An arginine on one strand of the target, a PepSY domain-containing protein from unclassified Hyphomicrobiales, is met by both CDR1 and CDR3 of the starting nanobody. The site also includes other arginines, leucines and a stretch of loop backbone.

Target sequence: MQTQCATVFMMCAVSLAGFPDSSIAQQETCLSSNETREAVADKRAISPTAALRAARTSASGETLRARLCVHNGDLIYWVTLLTRSGKVGRVMVNAADGQVLEVR

Starting nanobody: QVQLQESGGGLVQAGGSLRLSCAASGSISRILFTGWYRQAPGKEREFVAGILRSGLTLYADSVKGRFTISRDNAKNTVYLQMNSLKPEDTAVYYCAVLLGPDDSKPTYYPPEELYWGQGTQVTVSS

Computed backbone of the complex, before any changes:
Amino acid sequence: MQTQCATVFMMCAVSLAGFPDSSIAQQETCLSSNETREAVADKRAISPTAALRAARTSASGETLRARLCVHNGDLIYWVTLLTRSGKVGRVMVNAADGQVLEVR
Amino acid sequence: QVQLQESGGGLVQAGGSLRLSCAASGSISRILFTGWYRQAPGKEREFVAGILRSGLTLYADSVKGRFTISRDNAKNTVYLQMNSLKPEDTAVYYCAVLLGPDDSKPTYYPPEELYWGQGTQVTVSS
Repeated sequence: MQTQCATVFMMCAVSLAGFPDSSIAQQETCLSSNETREAVADKRAISPTAALRAARTSASGETLRARLCVHNGDLIYWVTLLTRSGKVGRVMVNAADGQVLEVR
Repeated sequence: QVQLQESGGGLVQAGGSLRLSCAASGSISRILFTGWYRQAPGKEREFVAGILRSGLTLYADSVKGRFTISRDNAKNTVYLQMNSLKPEDTAVYYCAVLLGPDDSKPTYYPPEELYWGQGTQVTVSS
């Protein structure tokens, strides 16, 4: 006894596959000031002040600003500083523990 | 976006004085640092003097005591007063600002950019 009575001829596979969001996802995205406050309050990141202090131990100059960013899926701070020779430098700080990861 | 207008360059005898001006317009609330740099023919661009948003001033050793940087916030203008000029001060002088991004929204790295003026010639004759 065959129960197969209906054949659907429509091969309209509407593929609403999400667009590949792109290779720009490989770029570092920096959080807003509100998102940064939330990350610190949730203890997902050290404070921007702590990041500035960590950067000062590894590079000479005047620290200007710390921005919380995503780098390879991890939270990091980019700290911007000005050297005594007037050049803009940057220090990457691990946002979880304050370790200096890179000086540019 | 920031636009910079430098002025005040020219020809002056050794021992003389000039005052350079850098007037900023546009997104000026995001300026973190304003600096003067100079480049003589055949040489690399070098730092001269700068002023941070906090008011902290920095000077290259070669100009300390002779040059003074100041800021007029009402006019959004940074000045470089150059006294006791020497032939060695002859160069194109550039104003530059470090502009921070708007952090009310997520942004892409790098978050700060250095913007340059067109430059103004200073020539010190002996």

That arginine is target R65, with numbering sequential along each chain rather than by an antibody scheme. All structures and binding outcomes here are computed estimates, and none has been measured. Each step modifies the baseline, the best design so far.

## Step 1: Y109W and E112H

Problem: What happens when the binder's CDR3 takes Y109W and E112H?

Solution: The pair is predicted to weaken binding and is dropped. Y109 hydrogen-bonds to target E28 and R90, while E112 forms a salt bridge with target R65 and a hydrogen bond with T80. Their replacements only pack, and other CDR3 hydrogen bonds vanish too. Either substitution could be responsible.

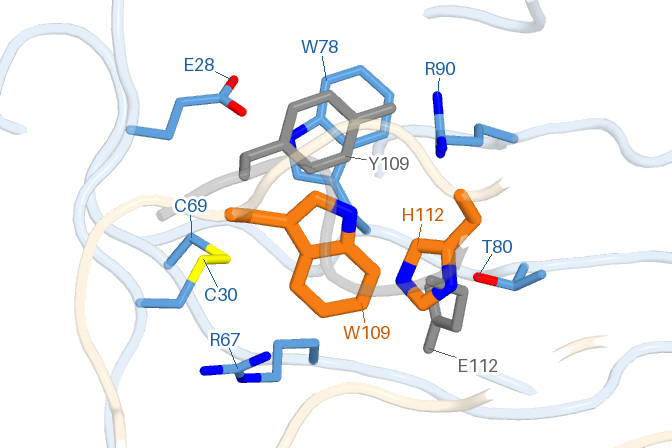
Y109W and E112H near target E28, C30, R67, T80 and R90, with old side chains gray, new ones orange and target residues blue. Only one of the repeated predictions is pictured each time, with dashes for its possible hydrogen bonds; the discussion ignores those that don't recur across predictions.

## Step 2: F33G

Problem: How does F33G in CDR1 fare?

Solution: It is a large predicted loss, so F33 stays. The phenyl ring rests against target L82, whereas the glycine variant cannot be placed reliably. Lost hydrophobic contact or a looser loop may explain this.

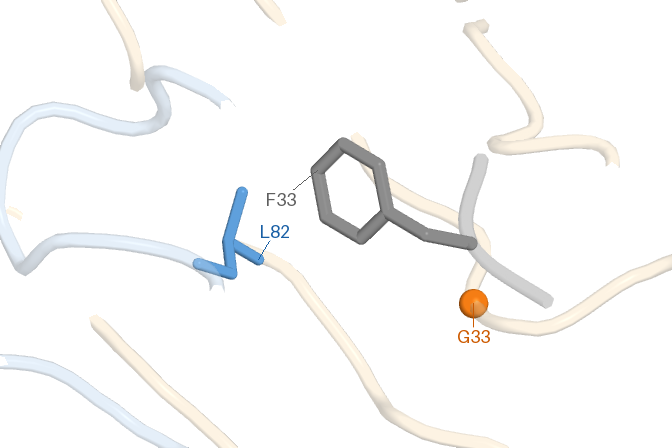
F33G beside target L82.

## Step 3: G100A

Problem: What does G100A do in CDR3?

Solution: The modelled interface improves, and A100 joins the baseline. Glycine only grazes target R65, but alanine packs against it. The methyl group probably fills a small space and may also steady the loop.

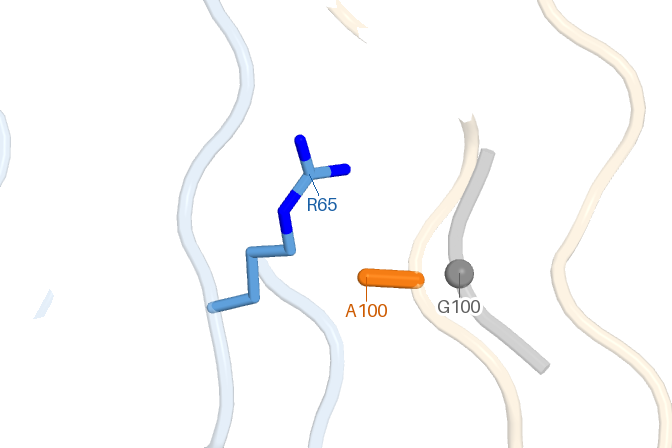
G100A beside target R65.

## Step 4: P101D and Y108P

Problem: CDR3 loses one proline and gains another through P101D and Y108P. What follows?

Solution: Together they are predicted to strengthen binding, and both are kept. D101 retains the backbone hydrogen bond to target R65 and adds salt bridges to R65 and R67. P108 gives up the tyrosine's packing on target Q27. Charge pairing is the likelier benefit, though it is not tested alone.

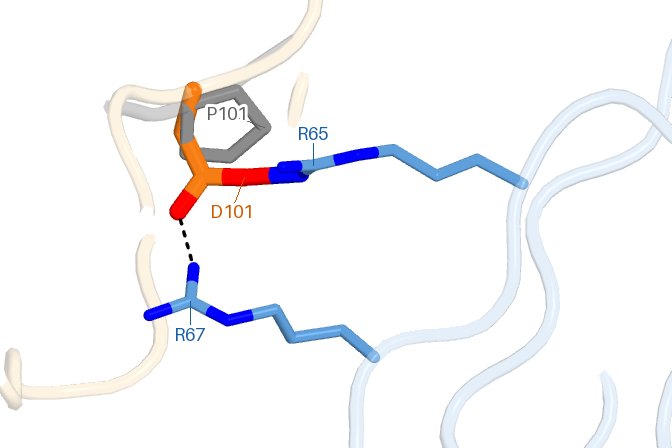
P101D with target R65 and R67.

## Step 5: L58Y and T107Q

Problem: How do L58Y in CDR2 and T107Q in CDR3 affect the complex?

Solution: They are predicted to destabilize it and are discarded. Y58 contacts target L82 as leucine does, but binder L56 leaves target E62. Q107 keeps the backbone bond to target C30 and loses the hydrogen bond to R67, which may need threonine's shorter reach.

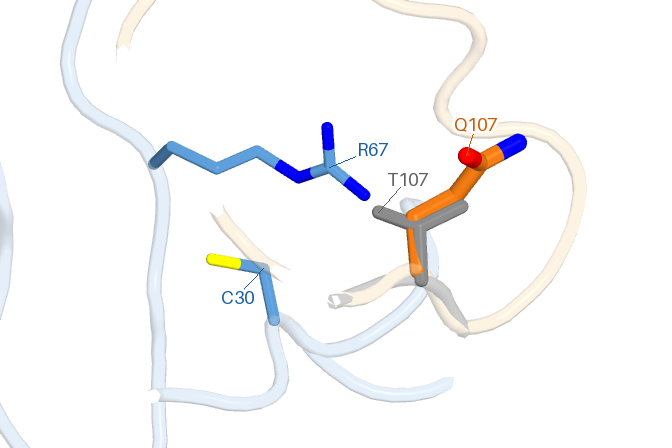
T107Q with target C30 and R67.

## Step 6: L58Y and K105S

Problem: What if L58Y comes with K105S in CDR3 instead?

Solution: This is a poorer predicted binder, and the baseline stands. Position 105 stays marginal to the interface. Y58 still meets target L82, and binder L56 again loses target E62. That recurrence suggests the bulkier tyrosine disturbs CDR2.

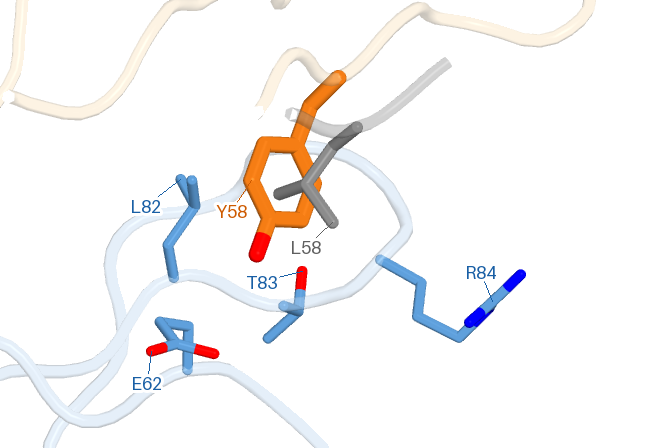
L58Y among target E62, L82, T83 and R84.

## Step 7: K105S and E113K

Problem: How does K105S fare alongside another CDR3 substitution, E113K?

Solution: The result is a predicted gain, and both carry forward. Position 105 still only brushes target S32 and R67, and position 113 has no lasting contact before or after. Binder Y109 gains a hydrogen bond to target R104, while binder L114 loses target V88. The substituted residues' own contacts do not explain the gain.

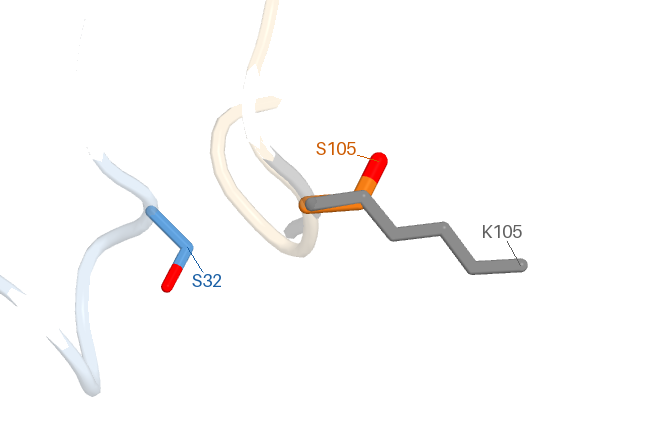
K105S beside target S32.

## Step 8: F33N and L52D

Problem: What comes of making CDR1 and CDR2 more polar with F33N and L52D?

Solution: Binding is predicted to weaken sharply, and neither is kept. In the baseline, F33 covers target L82 and L52 lies against target E62 and L64. The variant has no dependable pose. Polar groups probably suit those leucines poorly, and aspartate may repel E62.

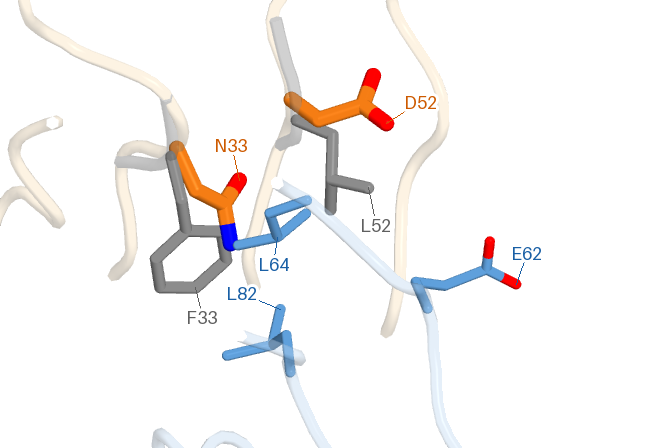
F33N and L52D laid onto the baseline's pose, with target E62, L64 and L82.

## Step 9: L52I and S104R

Problem: What is the effect of L52I in CDR2 with S104R in CDR3?

Solution: The modelled interface deteriorates greatly, so the baseline holds. I52 keeps target L64 but loses E62. R104 skims target C30, S32 and R67, and binder P111 loses its hold on target C30, R65 and R67. Positive charge near the arginines may displace CDR3, though isoleucine's different branching could also matter.

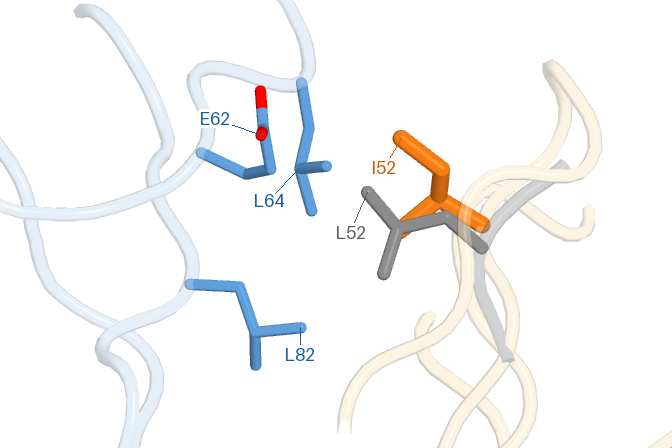
L52I with target E62, L64 and L82.

## Step 10: L98F and D103I

Problem: How does CDR3 respond to L98F and D103I?

Solution: The pair gives a predicted loss and is set aside. F98 extends leucine's contact with target V88 to L64, R65 and T80. I103, however, forfeits the salt bridge to target R65 and the hydrogen bonds to S33, and binder A100 and D101 also lose contacts with that arginine. The added packing apparently cannot compensate.

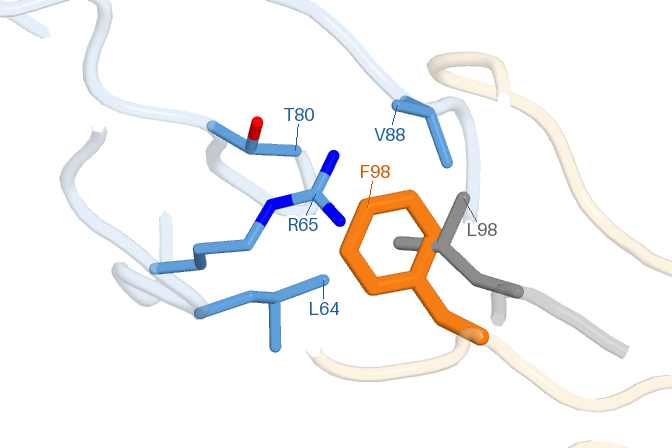
L98F among target L64, R65, T80 and V88.

## Step 11: F33W

Problem: What does a larger ring, F33W, do in CDR1?

Solution: It is predicted to destabilize the complex severely, and phenylalanine remains. Tryptophan still reaches target L82, but binder L58 no longer does, and binder P111 and E112 lose contacts with target R65. Since glycine also fares badly, the position seems to need a close fit in size.

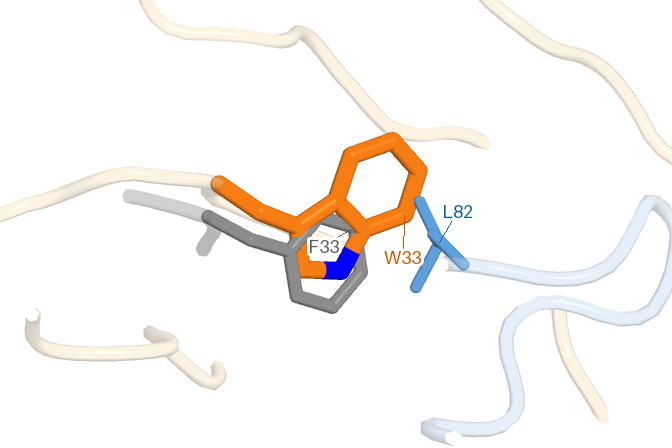
F33W beside target L82.

## Step 12: L52A and L56Y

Problem: L52A and L56Y redistribute bulk within CDR2. What results?

Solution: Predicted binding is about unchanged, and the baseline is retained. A52 loses target E62 and scarcely reaches L64, while Y56 keeps target E62 and adds L82. The larger side chain may offset the smaller.

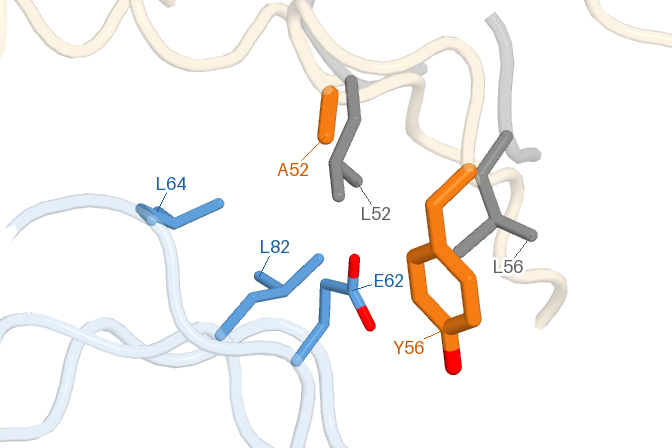
L52A and L56Y with target E62, L64 and L82.

## Step 13: T107Q and P108Y

Problem: What happens when T107Q accompanies P108Y, restoring a CDR3 tyrosine?

Solution: The variant is a poorer predicted binder and is dropped. Y108 regains target Q27, but Q107 again lacks the hydrogen bond to target R67, and binder Y109 loses contacts with target R90 and R104. Together with step 5, this casts suspicion on glutamine without isolating it.

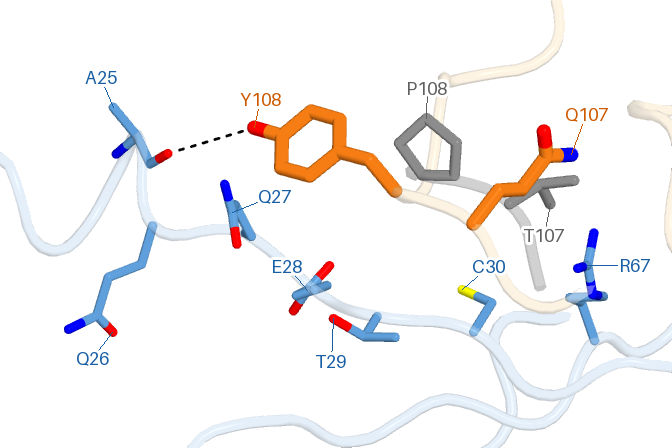
T107Q and P108Y near target Q27, E28, T29, C30 and R67.

## Step 14: E112Y

Problem: How does E112Y in CDR3 fare on its own?

Solution: It is predicted to weaken binding, so E112 stays. Tyrosine packs against target R65 and T80 and hydrogen-bonds to R65, but cannot replace glutamate's salt bridges to R65 and R90. Negative charge appears to matter between these arginines.

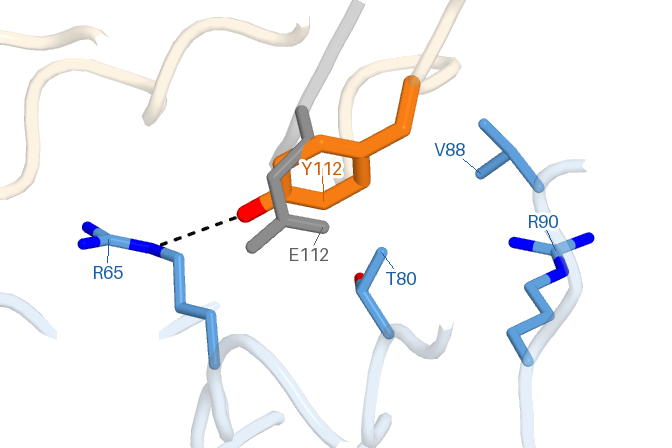
E112Y among target R65, T80, V88 and R90.

## Step 15: D103N and E112Q

Problem: What if D103N and E112Q turn two CDR3 acids into amides?

Solution: The modelled interface deteriorates, and both acids remain. N103 keeps a backbone bond to target S33 and packing on R67, but loses the salt bridge to R65. Q112 loses its salt bridges and merely grazes target T80 and V88. The shapes change little, which points to charge.

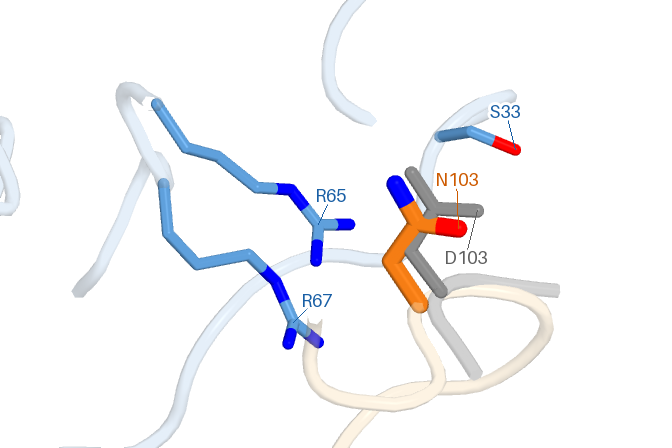
D103N with target S33, R65 and R67.

## Step 16: D101P and S105K

Problem: What follows when D101P and S105K restore two original CDR3 residues?

Solution: The reversal is a predicted loss and is not adopted. P101 lacks the salt bridges to target R65 and R67 and here also the backbone bond to R65, while position 105 stays peripheral. This fits step 4, although the lysine may contribute.

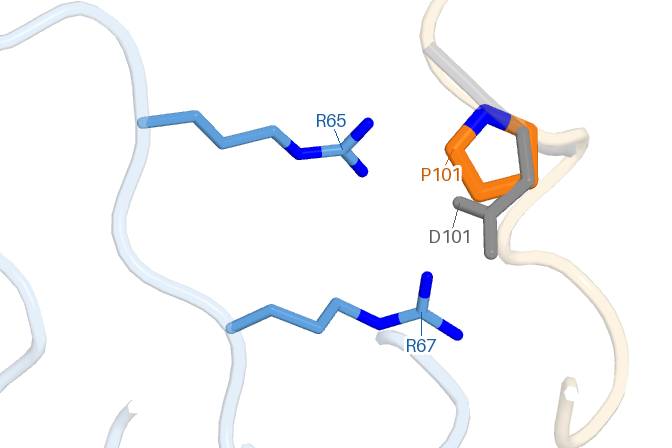
D101P with target R65 and R67.

## What the target favors

The best design is the baseline set in step 7. It carries G100A, P101D, K105S, Y108P and E113K, and is a far better predicted binder than the start, with a confidently modelled interface.

Final nanobody: QVQLQESGGGLVQAGGSLRLSCAASGSISRILFTGWYRQAPGKEREFVAGILRSGLTLYADSVKGRFTISRDNAKNTVYLQMNSLKPEDTAVYYCAVLLADDDSSPTPYPPEKLYWGQGTQVTVSS

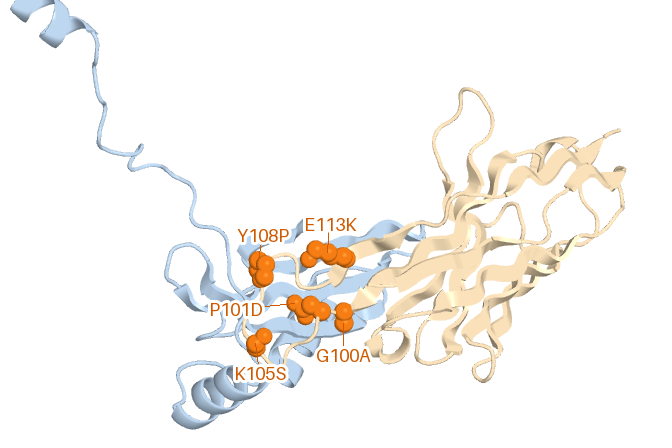
The final complex, with the target pale blue, the binder pale orange and side chains that differ from the start as orange spheres.

The predictions favor acidic CDR3 side chains facing the target's arginines: D101 pairs with target R65 and R67, D103 with R65, and E112 with R65 and R90. Around them, they favor a compact A100 against target R65, with T107 and Y109 bonding to the target's backbone at C30 and E28 and offering hydroxyl groups to nearby arginines.

At target L64 and L82, the models prefer well-fitted hydrophobic side chains, most clearly binder F33, supported by L52 and L58. CDR2 tolerates some redistribution of bulk between positions 52 and 56. The predictions argue against shrinking or enlarging F33 and against neutralizing the interface acids, even in return for more packing. Binder Y58, R104 and Q107 also look unfavorable, although each appears only alongside another substitution.